# Nanobody mutations against a Bet V I allergen

The target is the Bet V I allergen from Sordariomycetes: MDKEKTHEVVRVIDAPVSEVWAIISAFGSERLWFPGVVKSSLDGFGIGAVRTLTFDNGTVVHERLEVADPQTHTIRYLILDGVPNTTNPRGTLRPNGIEGDKTEFSWSGASDWTDPSFKPVLAGILDEMFKGCMDAVAQKLK

The starting nanobody, numbered sequentially like the target, is: QVQLVESGGGLVQAEGSLRLSCLVSGDISGLYLLGWYRQAPGKQREFVARILFTGTTRYADSVRGRFTISKDNSKKTLYLQMGSLQPEDTAVYYCRLDSLRTYWGQGTQVTVSS

Predicted structure:
């Protein structure tokens, strides 16, 4: 599952994993926490549901939930709109509880590549996006 | 086809302020990262500041607290507000867009006199 990884960010959040999970698993409510999202919705329920994220720059993203497992705190989504020069671009979120009521929060993007020359550019974009989202989660839990 | 056109450079005295603009022509929907880089004579081009399509920002340590990056989505314009300018900030400032590929502007000269 992870051998086509484009980028991964791992950060420690000073909050229990149950609280981190509550934010990131509120599918359809991303406008409440995800930076730049001005509208969000969920069509369907559970695995196979599609969330729609509308950003303030006019970008609209549709993502199908493939994994949403509260036991492993794993979310995986397929980006239905695609990512240029890729096939089956996916994101995976995996917060893990650690000592001291803290969370080690992993977020990764992975895909197959039709033109890997774009990979370093996308990795840079994902780095900023994942860190910004993790900071937003941390801020909300202060 | 995307083009980046910088403006707002010029001569300014130390401790002064200057605002750079970068007009992005063409469609930039989706995931992107906009930024400012600079190159002083005889030096390599270096990162100054960047802003993600989500609004999240990052700064080089040398400019943190003095420079502010922002964008106006409706005007397709990236800004760099530069305050407390020092002679060491003298450089050609370049706009950069990372999207499907990396695009660079032609640059605008900023000269800070002592």
């Amino acid at each position: 599952m992870d051998k086509e990884k484009t980028h991964e960010v791992v950060r420690v959040i000073d909050a229990p994993v149950s609280e981190v999970w509550a934010i990131i698993s509120a599918f359809g409510s991303e406008r409440l926490w995800f930076p730049g999202v001005v509208k969000s919705s969920l069509d369907g329920f559970g695995i196979g549901a599609v969330r729609t994220l509308t950003f303030d720059n006019g970008t609209v993203v549709h993502e199908r939930l493939e994994v949403a497992d509260p036991q492993t705190h794993t979310i995986r989504y397929l980006i239905l709109d695609g990512v240029p020069n890729t096939t089956n671009p996916r994101g995976t979120l995996r917060p893990n509880g650690i000592e001291g009521d803290k969370t080690e929060f992993s977020w990764s993007g992975a895909s197959d590549w039709t033109d890997p020359s774009f990979k370093p550019v996308l990795a840079g974009i994902l780095d900023e996006m994942f860190k910004g989202c993790m900071d937003a989660v941390a801020q909300k839990l202060k | 086809q995307v083009q980046l056109v910088e403006s707002g450079g010029g001569l300014v005295q130390a401790e002064g302020s200057l605002r750079l603009s970068c007009l992005v022509s063409g469609d930039i929907s989706g995931l992107y990262l906009l930024g400012w880089y600079r190159q002083a004579p005889g030096k390599q081009r270096e990162f100054v500041a960047r802003i993600l399509f989500t609004g999240t920002t990052r700064y080089a340590d040398s400019v943190r607290g003095r420079f502010t990056i922002s964008k106006d989505n409706s005007k397709k314009t990236l800004y760099l507000q530069m305050g407390s300018l020092q002679p060491e900030d003298t450089a050609v400032y370049y706009c950069r867009l990372d999207s499907l590929r990396t695009y660079w502007g032609q640059g605008t000269q900023v000269t800070v006199s002592s």

All structures and binding effects described here are computed, not measured.

## Leu52→Trp

What happens when the nanobody's CDR2 residue Leu52, which rests against the target's helical Glu128 and Met129, becomes tryptophan?

The mutation is expected to hurt badly, so the starting design remains the template. No reliable binding arrangement emerges, perhaps because the indole is too bulky for this spot.

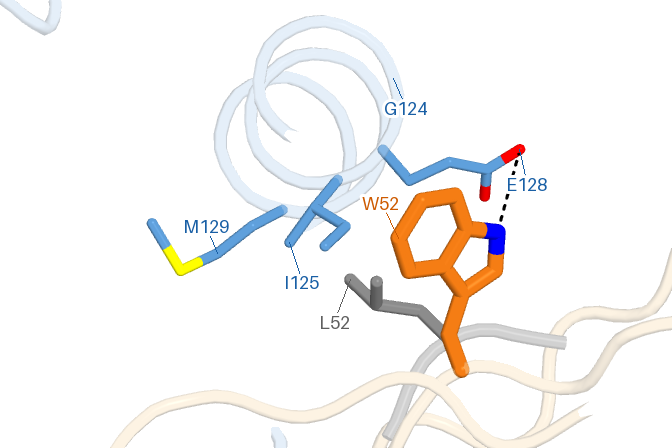
Leu52→Trp, with the old side chain gray, the new one orange, and target Gly124, Ile125, Glu128 and Met129 blue. Here and below, any dashes link polar atoms that lie close in one sampled model; a bond that most other predictions lack is treated as absent in the text.

## Thr56→His

Thr56 in CDR2 only grazes the target's Pro35, Glu128 and Gly132. How does histidine fare there?

It is expected to hurt, and the template stands. The variant's placement on the target is uncertain, so poor accommodation of the ring is only a guess.

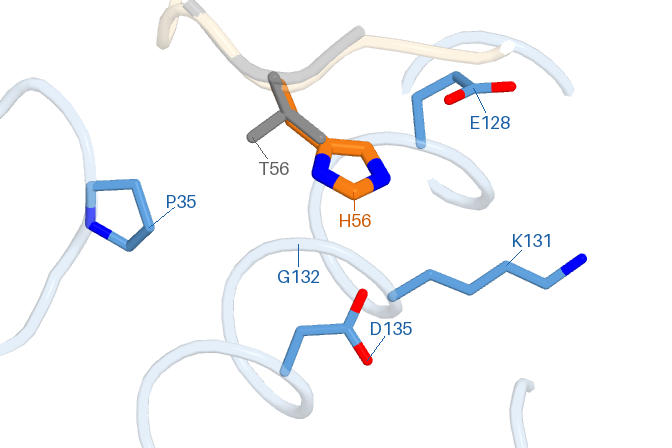
Thr56→His near target Pro35, Glu128, Lys131 and Gly132.

## Leu100→Val

In CDR3, Leu100 lies against Pro84 in a target loop. What does shortening it to valine do?

This is expected to help, and the variant becomes the template. Valine keeps the Pro84 contact, while the nanobody's framework Asn73 loses its hydrogen bonds to target Asp56. The contacts do not explain the gain.

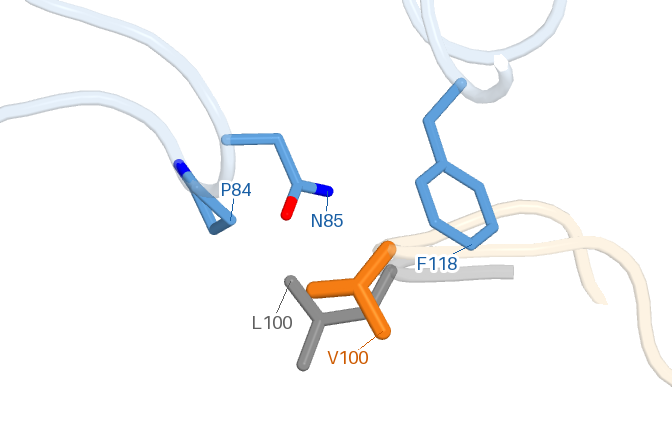
Leu100→Val beside target Pro84, Asn85 and Phe118.

## Ser29→Trp

Ser29 in CDR1 makes only faint contact with target Thr59. What if it becomes tryptophan?

The mutation is expected to help and joins Val100 in the template. The indole meets the target's Val83, Pro84, Phe118 and Leu122, and the backbone of the nanobody's Gly30 gains a hydrogen bond to target Asn57. Covering this hydrophobic patch between loop and helix probably accounts for the improvement.

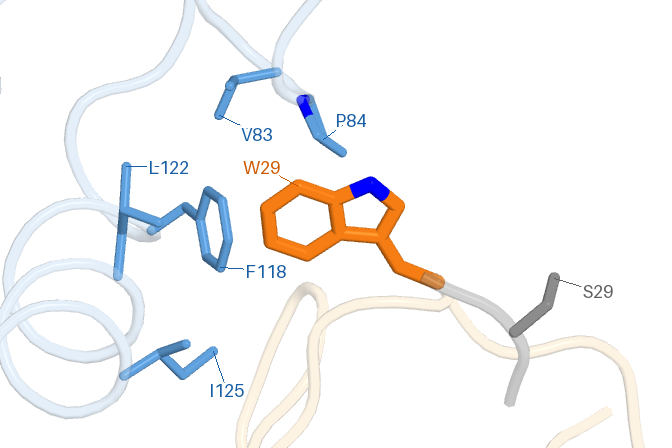
Ser29→Trp among target Val83, Pro84, Phe118 and Leu122, with the old binder laid onto the new pose.

## Tyr32→Arg

How does arginine compare with CDR1's Tyr32, which brushes the target's Asn57 and Ile125?

It is expected to hurt severely and is dropped. Arginine skims only Asn57 and forms no salt bridge. Such light contacts hardly explain the loss, though tyrosine may help support the nanobody's own loops.

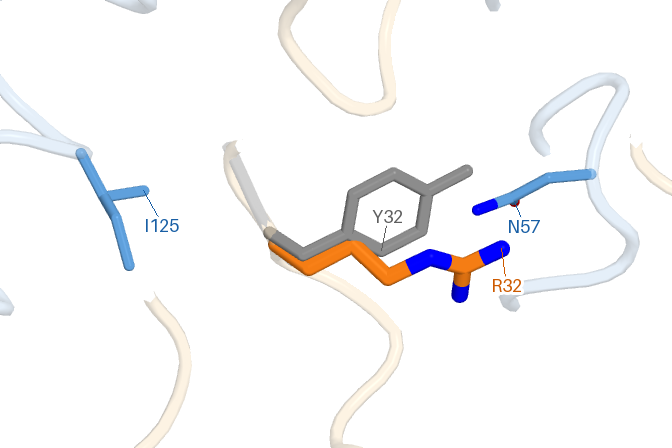
Tyr32→Arg near target Asn57 and Ile125.

## Asp98→Glu

Asp98 in CDR3 sits against Val121 on the target's helix. What comes of lengthening it to glutamate?

The change is expected to hurt, leaving the template as it is. Glutamate touches Val121 and Ile125 only lightly, although the nanobody's Val100 now reaches target Phe118. With the charge unchanged, the extra length seems the likelier problem.

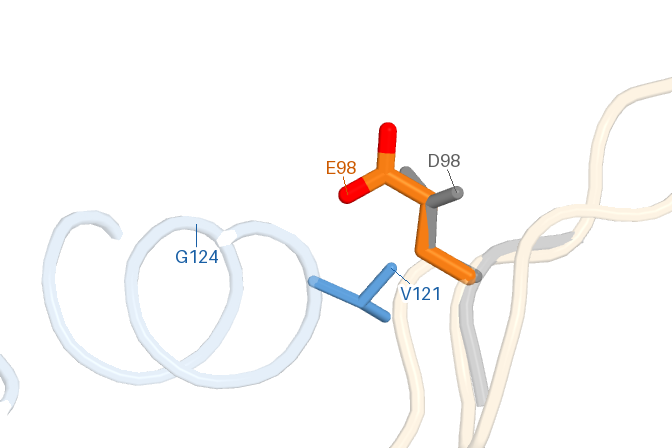
Asp98→Glu beside target Val121 and Gly124.

## Thr54→Asp

What is the effect of aspartate in place of CDR2's Thr54, which nestles against the target's Pro35 and Phe55?

This mutation is expected to hurt greatly and is not kept. Aspartate holds on to Pro35 but loses Phe55. The nanobody's Arg58 is no longer close to the like-charged target Lys131, but any relief falls short. A carboxylate is probably a poor substitute for threonine's methyl group on this nonpolar surface.

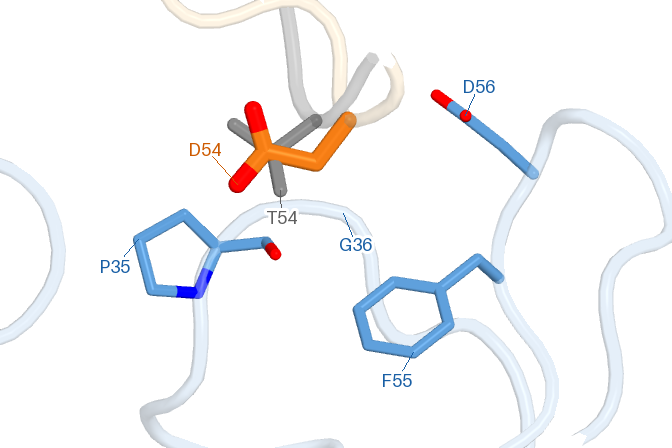
Thr54→Asp by target Pro35, Gly36, Phe55 and Asp56.

## Leu31→Ile

Leu31 in CDR1 lightly touches the target's Thr59, Val61 and Ile125. Does switching to its isomer, isoleucine, matter?

The swap is expected to help, so the template now carries Trp29, Ile31 and Val100. Isoleucine makes the same faint contacts, while the nanobody's Val100 gains packing against target Phe118. The benefit may be indirect, with branching near the backbone subtly changing how the loops sit.

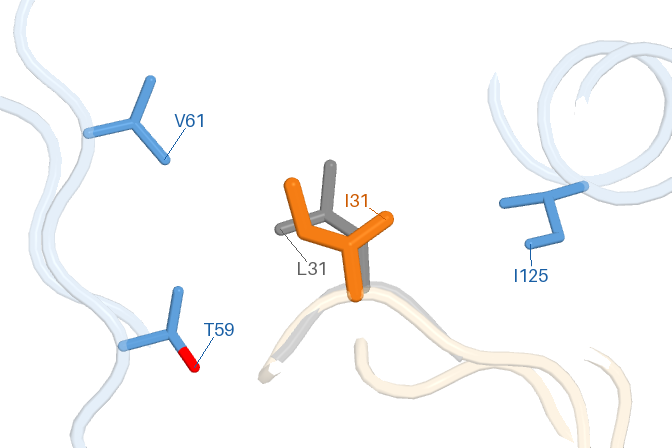
Leu31→Ile near target Thr59, Val61 and Ile125.

## Asp98→Trp

What if the nanobody's Asp98, still resting on target Val121, gives way to tryptophan?

That is expected to hurt, and aspartate stays. The ring covers both Val121 and Ile125, but the nanobody's Arg50 loses its packing against target Glu128. Since glutamate also falls behind, this position may simply suit a short side chain.

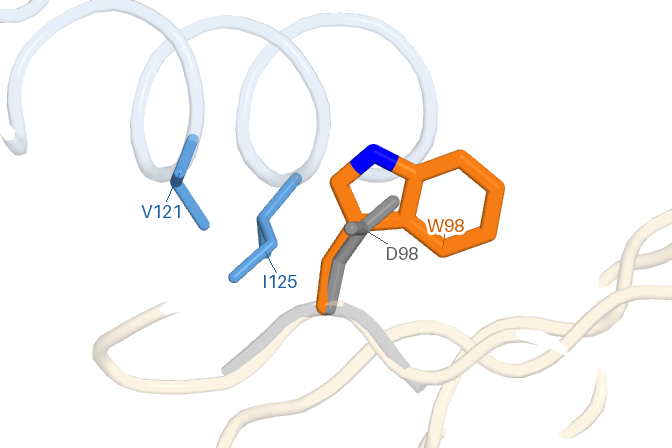
Asp98→Trp beside target Val121 and Ile125.

## Leu33→Phe

CDR1's Leu33 leans on target Glu128. How does phenylalanine do in its place?

It is expected to hurt substantially, so the template keeps leucine. The ring spreads across the target's Gly124, Ile125 and Glu128. Elsewhere, the nanobody's Trp29 picks up target Phe118, a contact it lacks in the current template, and its Asn73 bonds to the backbone of target Asp56.

However, the nanobody's Arg50 and Arg101 stop packing against target Glu128 and Phe118, respectively. The added bulk may unsettle the fit along the helix.

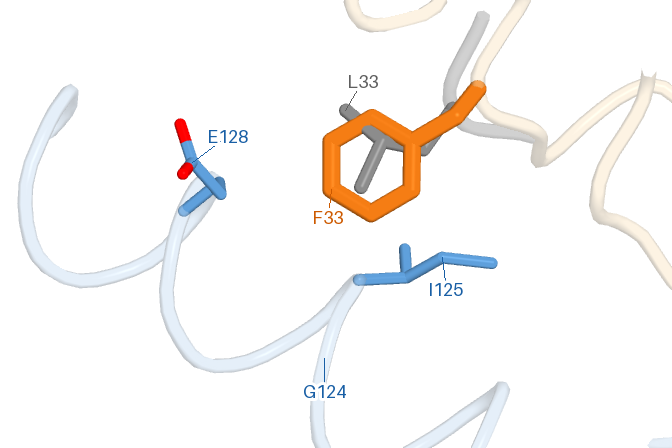
Leu33→Phe against target Gly124, Ile125 and Glu128.

## Leu52→Phe

What does phenylalanine do at the nanobody's Leu52, which contacts target Glu128 and Met129?

The mutation is expected to hurt and is set aside. Phenylalanine keeps both contacts and adds target Ile125, which the nanobody's Trp29 now also reaches. The extra contacts do not account for a loss, but together with the tryptophan result, this suggests leucine fits better than an aromatic ring.

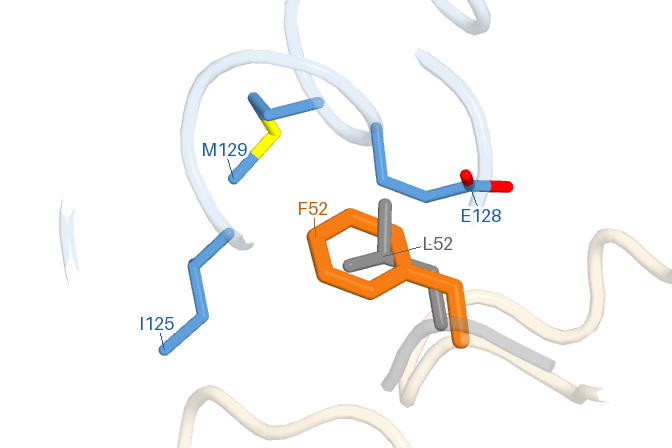
Leu52→Phe against target Ile125, Glu128 and Met129.

## Trp29→Asp

The template's Trp29 lies on the target's Val83, Pro84 and Leu122. What follows from making it aspartate?

This is expected to hurt sharply, and tryptophan remains. Aspartate finds no lasting contact, and the nanobody's Gly30 loses its hydrogen bond to target Asn57. Its Ile31 and Asp98 settle against target Ile125 without making up the difference. A small, charged side chain presumably leaves the hydrophobic patch uncovered.

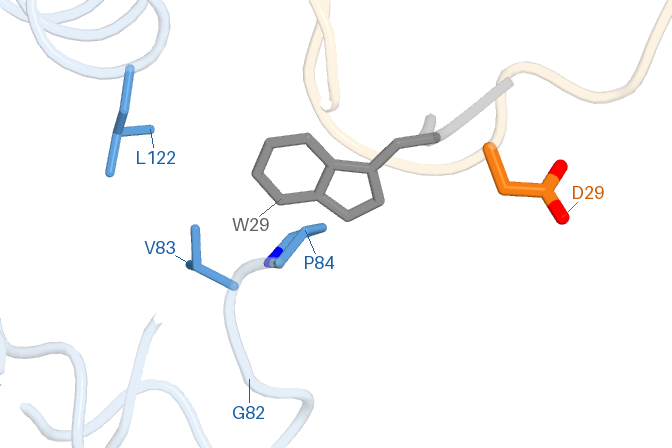
Trp29→Asp near target Gly82, Val83, Pro84 and Leu122.

## Trp29→Phe

How does phenylalanine compare with the nanobody's Trp29 on that same patch of target Val83, Pro84 and Leu122?

It is expected to hurt, though less than aspartate, and the template is unchanged. The single ring retains only Pro84. Aromatic character alone appears insufficient, as spanning the patch seems to take the larger indole.

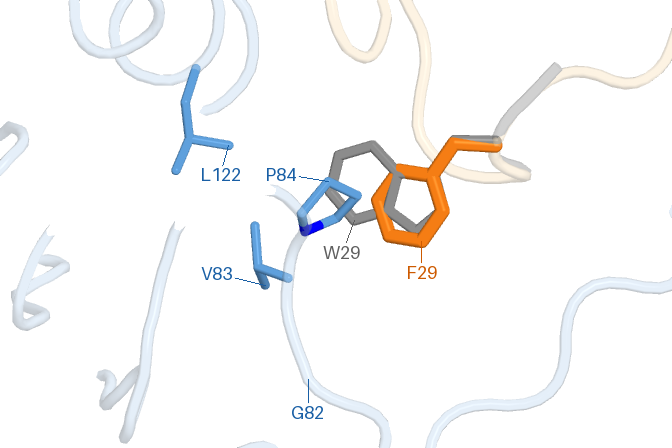
Trp29→Phe near target Gly82, Val83, Pro84 and Leu122.

## Phe53→Leu

Phe53 in CDR2 touches both Phe55 on a target strand and Met129 on the helix. What happens with leucine?

The mutation is expected to hurt badly and is discarded. Leucine keeps Phe55 but loses Met129, and the nanobody's neighboring Thr54 comes away from Phe55. New contacts do not compensate: the nanobody's Tyr32 hydrogen-bonds to target Asn57, its Leu33 meets Ile125, and its Lys71 forms a salt bridge with Asp56. The phenyl ring probably anchors CDR2 by bridging strand and helix.

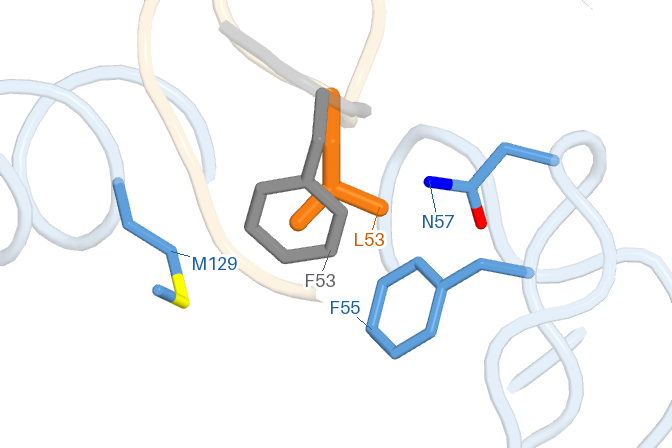
Phe53→Leu among target Phe55, Asn57 and Met129.

## Ile31→Thr

What about threonine for the template's Ile31, which just brushes target Thr59, Val61 and Ile125?

The change is expected to hurt severely, so isoleucine stays. The variant has no dependable predicted placement. Threonine is branched near the backbone too, so the position likely needs hydrophobic bulk as well, perhaps to hold CDR1 in shape.

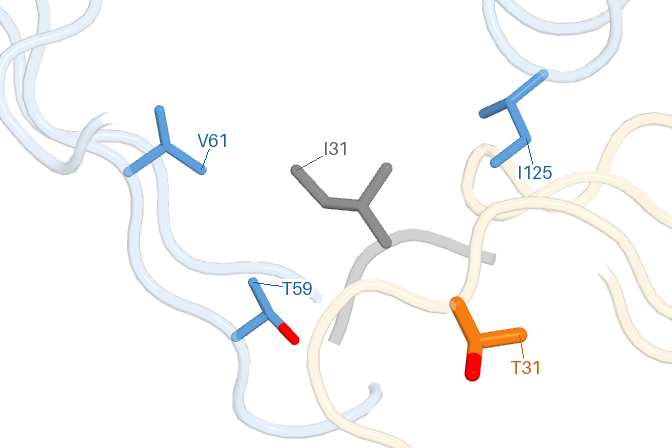
Ile31→Thr near target Thr59, Val61 and Ile125, with the variant laid onto the earlier design's pose.

## Arg50→Tyr

Arg50 in CDR2 lies along target Glu128 and forms a salt bridge with it. How does tyrosine perform there?

It is expected to hurt greatly, and arginine is retained. Tyrosine still contacts Glu128, but a hydrogen bond replaces the salt bridge. The nanobody's Trp29 gains target Phe118, while its Val100 and Arg101 both lose it. A neutral hydroxyl probably cannot replace the charge pairing.

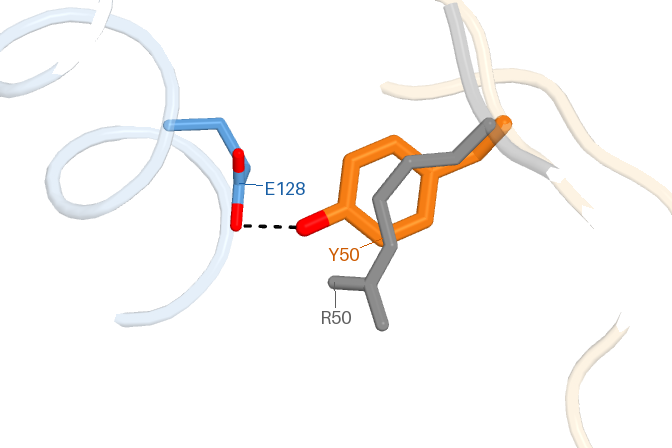
Arg50→Tyr beside target Glu128.

## Ser29→Trp, Leu31→Ile and Leu100→Val together

The best design carries these three mutations. It has a confidently modelled interface and is predicted to bind far better than the starting nanobody.

Its sequence is: QVQLVESGGGLVQAEGSLRLSCLVSGDIWGIYLLGWYRQAPGKQREFVARILFTGTTRYADSVRGRFTISKDNSKKTLYLQMGSLQPEDTAVYYCRLDSVRTYWGQGTQVTVSS

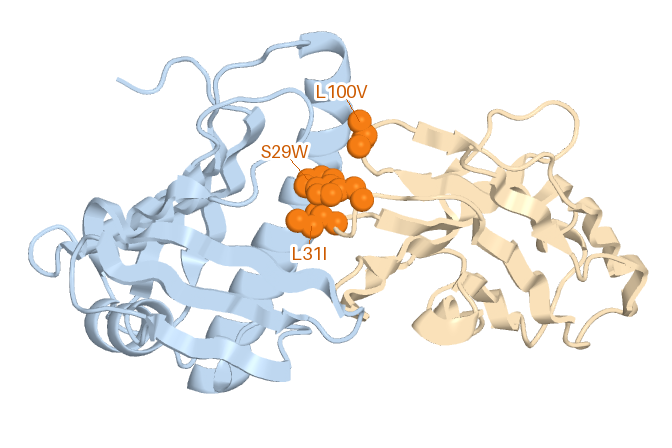
The whole final complex, with the target pale blue, the nanobody pale orange and the side chains that differ from the start as orange spheres.

## What does this target want from a binder?

The predictions favor covering two hydrophobic areas. At the first, the nanobody's Trp29 spans target Val83, Pro84 and Leu122, while its compact Val100 meets Pro84 and Phe118, and its Arg101 also rests on Phe118. At the second, the nanobody's aromatic Phe53 bridges target Phe55 and Met129, flanked by Leu52 on Met129 and uncharged Thr54 on Pro35 and Phe55.

They also favor positive charge opposite target Glu128. The nanobody's Arg50 and Arg58 both form salt bridges with it, though only Arg50 is tested, and its Leu33 and Leu52 pack alongside. The nanobody's Gly30 adds backbone hydrogen bonds to target Asn57 and Thr59. Even lightly touching nanobody positions matter, with Ile31, Tyr32 and Thr56 each preferred over the alternatives tried.

On the nanobody, the predictions argue against aspartate at 29 or 54, smaller side chains at 29 or 53, aromatic rings at 33 or 52, and anything larger than aspartate at 98. Along the target's helix, larger side chains often add contacts yet are expected to hurt, so fit appears to matter more than the amount of surface touched.